Engineer: How does a nanobody grip a surface where tyrosines and aliphatic side chains lie among charged groups that are costly to bury? That is the problem posed by this addiction module antidote protein from an unclassified Pseudomonas.

Target, possibly a single domain: MKVKEEFKPYDVLDYLDTPEDMAGYLDACLKEDQGDGVLVLKALGNIARAHGMTQISQDMGMDMDSLSKALSNEGNPDLETIMKVIKALGLKLHATT

Starting nanobody: QVQLVESGGGLVQAGGSLRLSCAASGNTGILNVMGWYRQTPGSQRELVATIKSRGNTFAGNTNYVDSVKGRFTISGDNAKNTVYLQMSSLKPEDTAVYYCNLLGFSLEDLLGTPYWGQGTQVTVSS

Structure prediction before any mutation:
């Protein structure tokens, strides 16, 4: 009998299944980032890979290889790229004190 | 070093109700999923229900195995860092050890670390 592992409720990426999950994850990473953007970049990469690199590439007019490199751990995207990714994911930033 | 303490199990007649509680302590992290699994002798643990938590706030995104839909409800108490399983219309086939589970997710890679409670026995007599 082949039964999927029923005591493991989801793939790790299944945590990011709603826009609210994406927003909450990004918000947590913004709060915990040390100020160098490393955690924020990792968050954007994880969200993008879970929710469609192809759609983001099309929305931004950036080819898949360039987008993947920009959102990799070794990437250093400029602010414009970061803001466009956030917008393409359907997310909005809100500042608080 | 998350600790999970279950309570609320016991013996109940078919058609009855029980409420299980699972209190989490220690560093549960910002992103986690809590849930209930159950196990009978000779079988592997079966998912019963899950609920997502974010910053100690239960988001209400819940999931249930088909056999308990409409009879069991999972919920969370943000202030107590506690998850409940309200079980109604209990059947003898619900008899099992019920385990609380927490998956704590790393912000950097969303890899989950599992923690388990010691289990609480639920016995439903006919």
């Amino acid at each position: 009998m082949k039964v999927k592992e029923e005591f493991k409720p989801y793939d790790v990426l299944d945590y990011l299944d709603t826009p609210e999950d994406m927003a909450g994850y990004l918000d947590a990473c913004l709060k915990e980032d040390q100020g160098d953007g490393v955690l924020v970049l990792k968050a954007l990469g994880n969200i993008a890979r879970a929710h469609g690199m192809t759609q983001i590439s099309q929305d931004m007019g950036m080819d898949m290889d360039s987008l993947s490199k920009a959102l990799s751990n070794e990437g250093n995207p400029d602010l414009e790229t970061i803001m466009k990714v956030i917008k393409a994911l359907g997310l909005k930033l809100h500042a608080t004190t | 070093q998350v600790q999970l303490v279950e309570s609320g199990g016991g013996l109940v007649q078919a058609g009855g109700s029980l409420r299980l509680s699972c209190a989490a302590s220690g560093n549960t992290g910002i992103l986690n999923v809590m849930g209930w699994y159950r196990q009978t002798p000779g079988s592997q643990r079966e998912l019963v229900a899950t609920i997502k938590s974010r910053g100690n706030t239960f988001a209400g995104n819940t999931n249930y195995v088909d056999s308990v839909k409409g009879r069991f409800t999972i919920s969370g108490d943000n202030a107590k860092n506690t998850v409940y399983l309200q079980m109604s219309s209990l059947k003898p086939e619900d008899t099992a050890v019920y385990y609380c589970n927490l998956l704590g997710f790393s912000l950097e890679d969303l890899l989950g670390t599992p923690y388990w409670g010691q289990g609480t026995q639920v016995t439903v007599s006919s």

Analyst: The structures are computed, and so is every verdict, with no affinity measured. Numbering runs sequentially along each chain rather than by an antibody scheme. Mutations are always in the binder, and the residues they contact are the target's.

Engineer: Take Arg54Phe, in CDR2. The arginine forms a salt bridge with the target's Asp21 and rests against Glu20 and Gly24.

Analyst: Computed binding goes up, and this becomes the working design. Phe54 lies against Asp21, Gly24 and Tyr25, and the pose shifts, bringing binder Ile30 onto Tyr25 and Ala28. Glycine leaves a flat patch on the helix, which probably suits a ring well enough to repay the lost salt bridge.

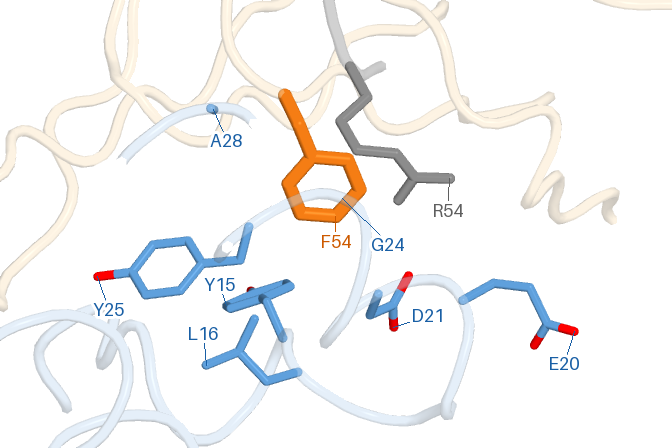
Arg54Phe near target Asp21, Gly24 and Tyr25, with the old side chain gray, the new one orange and target residues blue. Here and below, any dashes link polar atoms that lie close in one sampled model; the discussion ignores those that don't recur across predictions.

Engineer: What about Leu31Lys/Leu111Phe? Leu31 in CDR1 touches Tyr25, and Leu111 in CDR3 touches Pro9.

Analyst: It is strongly disfavored by the calculation, with no reliable pose emerging. Burying lysine's charge beside Tyr25 could be responsible, but the two mutations aren't separated.

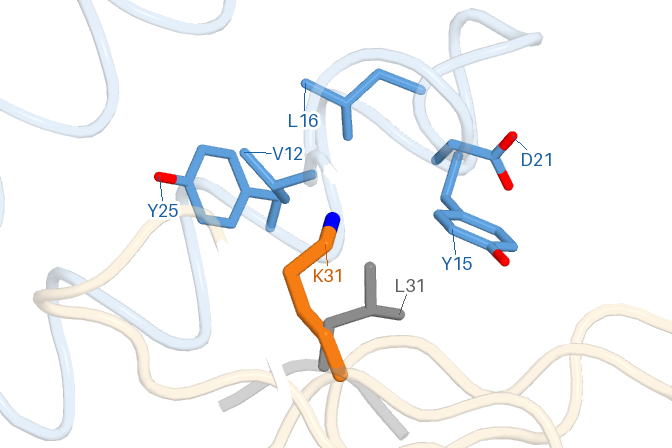
Leu31Lys near target Tyr15 and Tyr25.

Engineer: And Ile30Val/Leu107Tyr? Ile30 in CDR1 meets Tyr25 and Ala28, while Leu107 in CDR3 meets Cys29 and Leu39.

Analyst: The prediction is essentially unchanged, so the working design stays. Tyr107 adds Glu32, but Val30 gives up Ala28 and binder Leu31 leaves Tyr25. Gains and losses may cancel.

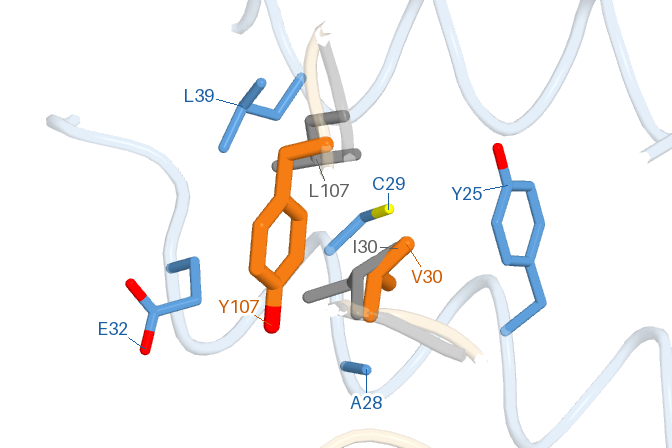
Ile30Val/Leu107Tyr among target Tyr25, Ala28, Cys29, Glu32 and Leu39.

Engineer: How does Leu111Trp fare, replacing the leucine on Pro9?

Analyst: Computed binding holds level, and it isn't adopted. Tryptophan trades Pro9 for Lys8, Tyr10 and Asp11, so this loop seems to accept bulk without rewarding it.

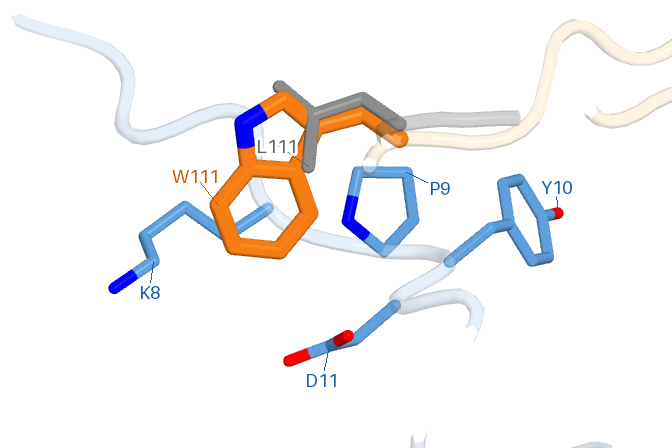
Leu111Trp beside target Lys8, Pro9, Tyr10 and Asp11.

Engineer: Consider Leu107Ile/Leu110Phe. Leu107 sits on Cys29 and Leu39. Leu110, also in CDR3, touches Val12 and shares a backbone hydrogen bond with it.

Analyst: The predicted effect is neutral, and neither is kept. The old contacts survive, while Ile107 adds Tyr25 and Lys42 and Phe110 adds Asn46. Touching more residues need not improve a design.

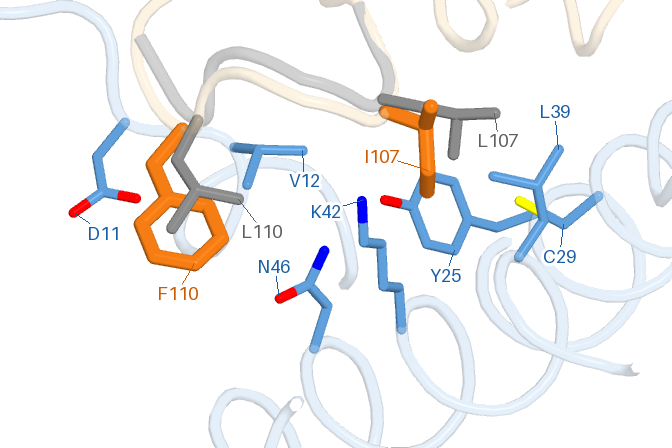
Leu107Ile/Leu110Phe near target Val12, Tyr25, Leu39, Lys42 and Asn46.

Engineer: What of Phe54Tyr/Leu110Pro? Phe54 covers Asp21, Gly24 and Tyr25, and Leu110 pairs with Val12.

Analyst: This variant underperforms in silico and is dropped. Tyr54 adds a hydrogen bond to Asp21, and Pro110 keeps the Val12 contacts, so nothing lost explains it. The hydroxyl may be costly to desolvate, or proline may strain the loop.

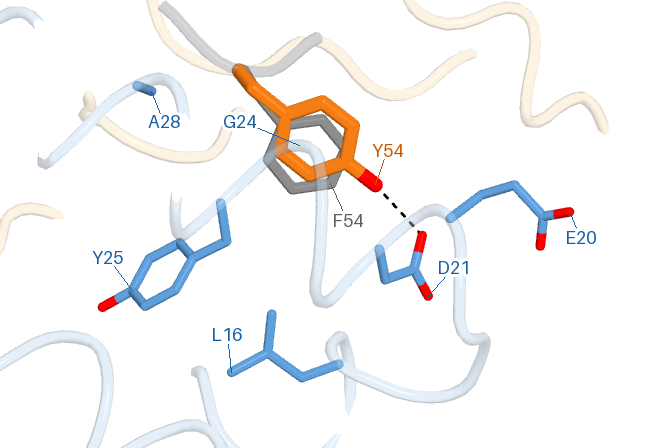
Phe54Tyr near target Asp21, Gly24 and Tyr25.

Engineer: Then Phe54Val/Pro114Val, changing that same ring and the CDR3 proline against Tyr10?

Analyst: Computed binding falls sharply. Both valines reach the same partners as before, though binder Leu31 loses Tyr25 and Leu107 picks up Glu32. Valine may cover the helix too thinly, or the loop may miss proline's rigidity.

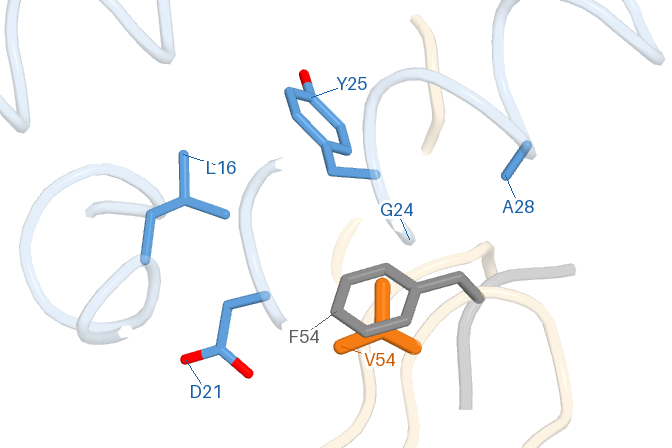
Phe54Val facing target Asp21, Gly24 and Tyr25.

Engineer: How about Val33Thr/Gly112Glu? Val33 in CDR1 rests on Tyr15, and Gly112 in CDR3 makes a backbone hydrogen bond with Tyr10.

Analyst: The predicted effect is strongly negative. Thr33 only grazes Tyr15, and Glu112 touches Tyr10 without the hydrogen bond. The pose moves, taking binder Ile30 off Tyr25 and Leu103 off Tyr10 and Tyr15. Both weaker packing and lost backbone pairing plausibly contribute.

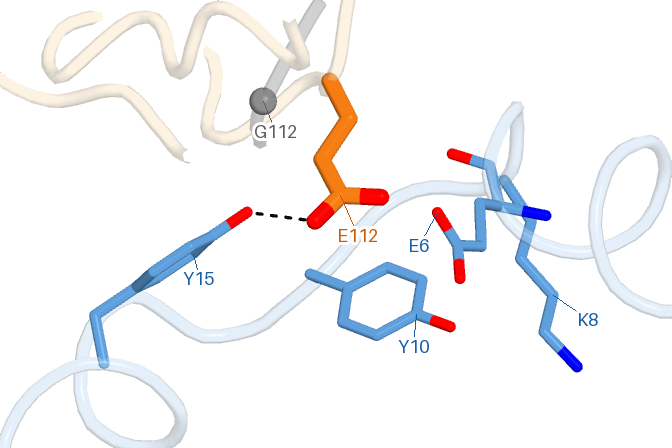
Gly112Glu near target Lys8, Tyr10 and Tyr15.

Engineer: And Thr28Ser/Phe54Tyr? Thr28 in CDR1 has no stable partner, while Phe54 lies on Asp21, Gly24 and Tyr25.

Analyst: The calculation disfavors it. Ser28 has no stable partner either, and Tyr54 again hydrogen-bonds to Asp21. Suspicion falls on the hydroxyl, although an indirect effect of serine remains possible.

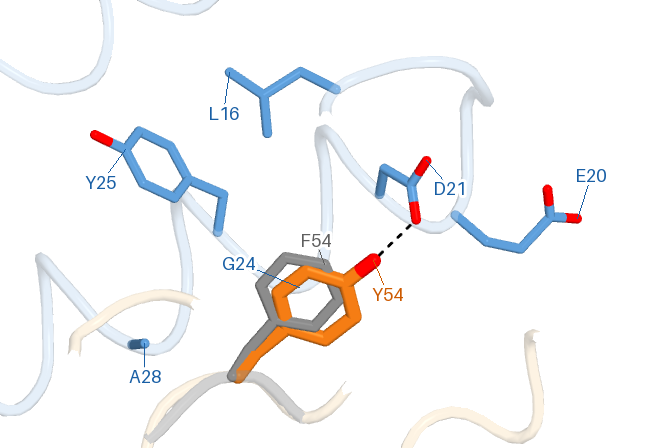
Phe54Tyr alongside target Glu20, Asp21, Gly24 and Tyr25.

Engineer: What happens with Phe105Val/Leu107Val? Phe105 in CDR3 spans Tyr10, Asp11, Val12 and Tyr15, and Leu107 contacts Cys29 and Leu39.

Analyst: It underperforms badly in silico. Val105 retains only Val12, and Val107 touches Leu39 and Lys42. The backbone bonds from binder Leu110 and Gly112 disappear, as does Leu31's contact with Tyr25. The ring probably braces the loop, though this pair cannot establish that.

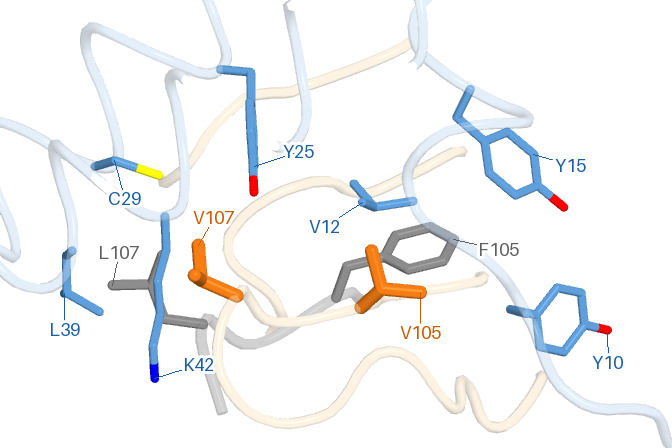
Phe105Val/Leu107Val near target Tyr10, Val12, Tyr15, Leu39 and Lys42.

Engineer: Suppose Gly112Phe/Pro114Phe, where glycine bonds to the backbone of Tyr10 and proline leans on that residue.

Analyst: Computed binding goes down. Phe114 still meets Tyr10, while Phe112 loses the hydrogen bond and spreads over Tyr10, Asp11, Val12 and Tyr15. The pose shifts and binder Phe105 loses Tyr10, suggesting that the rings compete for space.

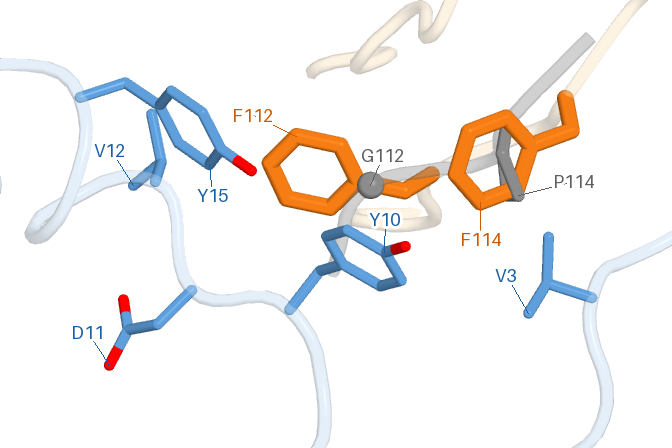
Gly112Phe/Pro114Phe near target Tyr10, Asp11, Val12 and Tyr15.

Engineer: And Phe54Tyr/Gly112Ile, altering the ring over Gly24 and the glycine paired with Tyr10?

Analyst: The predicted effect is negative. Tyr54 bonds to Asp21, while Ile112 touches Val12 and loses the Tyr10 bond as the pose shifts. Each replacement for Gly112 has broken that bond, hinting that a side chain fits poorly there, though each came with another mutation.

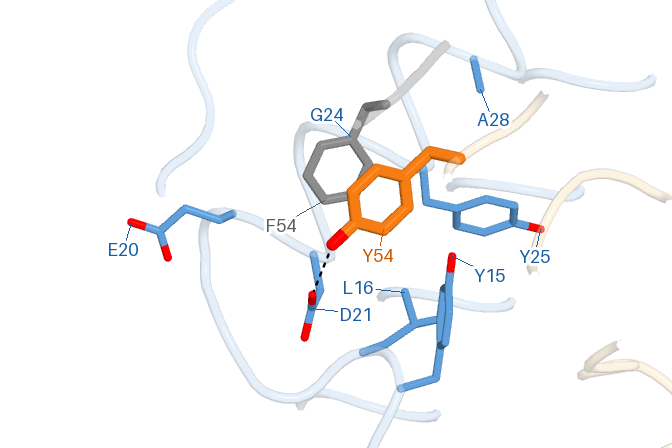
Phe54Tyr by target Asp21, Gly24, Tyr25 and Ala28.

Engineer: What about Leu107Pro/Leu110Thr? Leu107 lies on Cys29 and Leu39, and Leu110 has its packing and backbone bond with Val12.

Analyst: The pair is favored by the calculation and joins the working design. Pro107 keeps only Leu39, and Thr110 preserves both Val12 interactions. The contacts don't explain the gain, but either residue might steady the loop's bound shape.

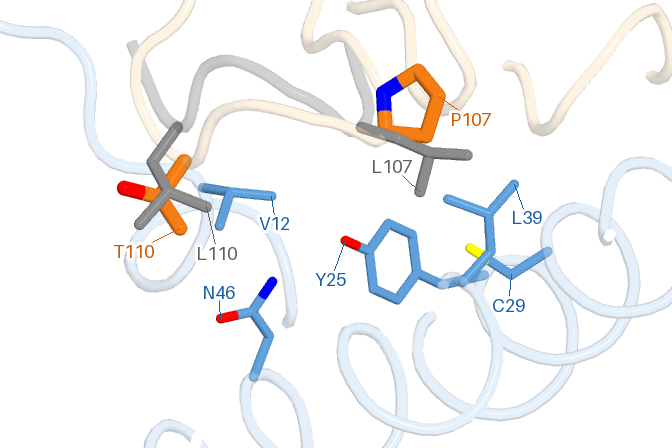
Leu107Pro/Leu110Thr near target Val12, Cys29 and Leu39.

Engineer: Take Gly55Asn/Leu103Gln. Gly55 in CDR2 just brushes Ala28, and Leu103 in CDR3 nestles against Tyr10 and Tyr15.

Analyst: It underperforms the new working design in silico. Asn55 hydrogen-bonds to the backbone of Ala28 and reaches Glu32. Gln103 keeps Tyr10 and hydrogen-bonds to Tyr15, and binder Pro107 gains Tyr25, Cys29 and Lys42. The new bonds may not repay stripping water from the amides.

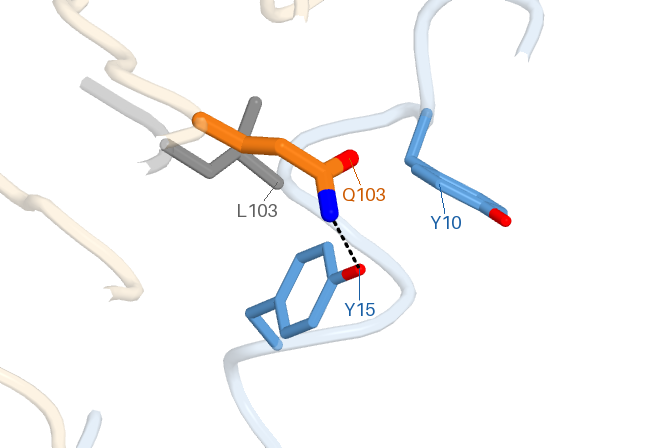
Leu103Gln beside target Tyr10 and Tyr15.

Engineer: And Ile30Val/Leu103Ile? Ile30 now touches Tyr25, Ala28, Cys29 and Glu32, with Leu103 still on Tyr10 and Tyr15.

Analyst: This variant outperforms the working design in silico and replaces it. Val30 keeps all those partners, while Ile103 keeps only Tyr10. A subtler fit may be at work, but the contacts don't show it, and neither mutation can take sole credit.

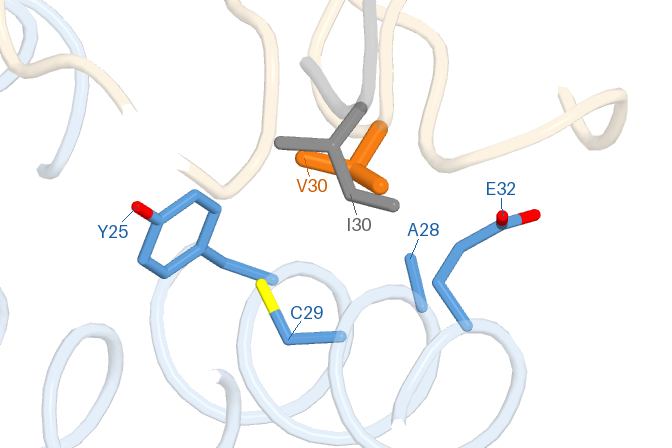
Ile30Val against target Tyr25, Ala28, Cys29 and Glu32.

Engineer: How does Pro114Trp do, replacing the proline on Tyr10?

Analyst: Computed binding drops, so proline stays. Trp114 keeps Tyr10 and adds Phe7, but binder Leu31 loses Tyr25. Valine and phenylalanine here also belonged to disfavored variants lacking that contact, so proline may help position the whole binder.

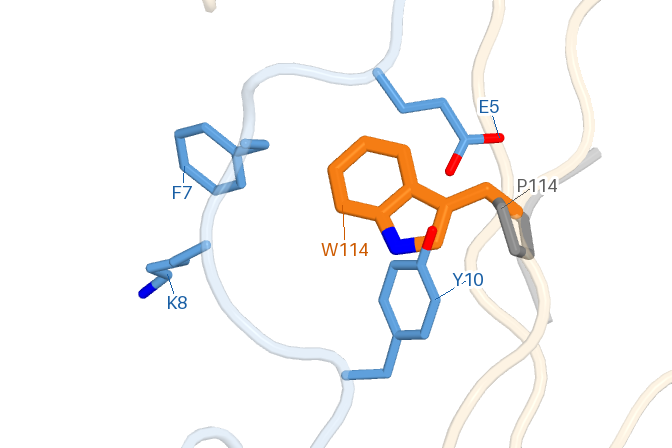
Pro114Trp near target Phe7 and Tyr10.

Engineer: Where does that leave the design?

Analyst: The best overall is Ile30Val/Arg54Phe/Leu103Ile/Leu107Pro/Leu110Thr, which far outperforms the start in silico and has a confidently predicted interface.

Final nanobody: QVQLVESGGGLVQAGGSLRLSCAASGNTGVLNVMGWYRQTPGSQRELVATIKSFGNTFAGNTNYVDSVKGRFTISGDNAKNTVYLQMSSLKPEDTAVYYCNLIGFSPEDTLGTPYWGQGTQVTVSS

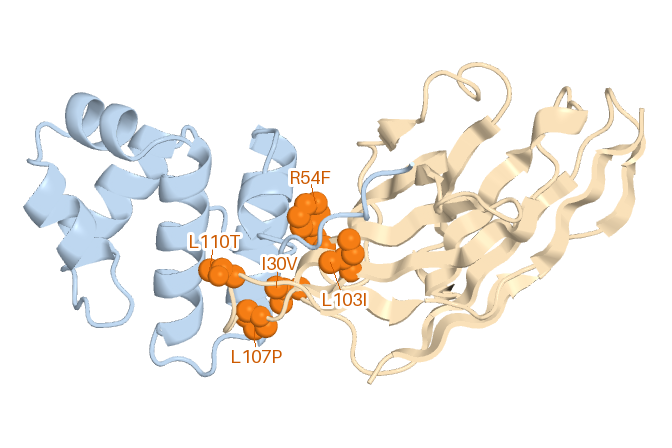
The final complex, with the target pale blue, the binder pale orange and side chains that differ from the start as orange spheres.

Engineer: So what does this target want from a binder?

Analyst: The predictions favor nonpolar cover for its helices: binder Phe54 over Gly24 and Tyr25, aliphatic residues at 30 and 31 against Tyr25, and Val33 on Tyr15. Binder Lys52 supplies salt bridges to Asp17 and Asp21, and framework Asn61 hydrogen-bonds to Thr18 and Asp21, though neither was varied.

In CDR3, they favor Phe105 across the target's Tyr10 to Tyr15 stretch, Ile103 and Pro114 on Tyr10, and backbone pairing from Thr110 to Val12 and Gly112 to Tyr10. Binder positions 107, 110 and 111 tolerate variety, with Pro107 and Thr110 preferred as a pair.

They argue against replacing Pro114 and, less firmly because the mutations came in pairs, against tyrosine or valine at 54, shrinking Phe105, any side chain at 112, and polar residues at 31, 33 or 103.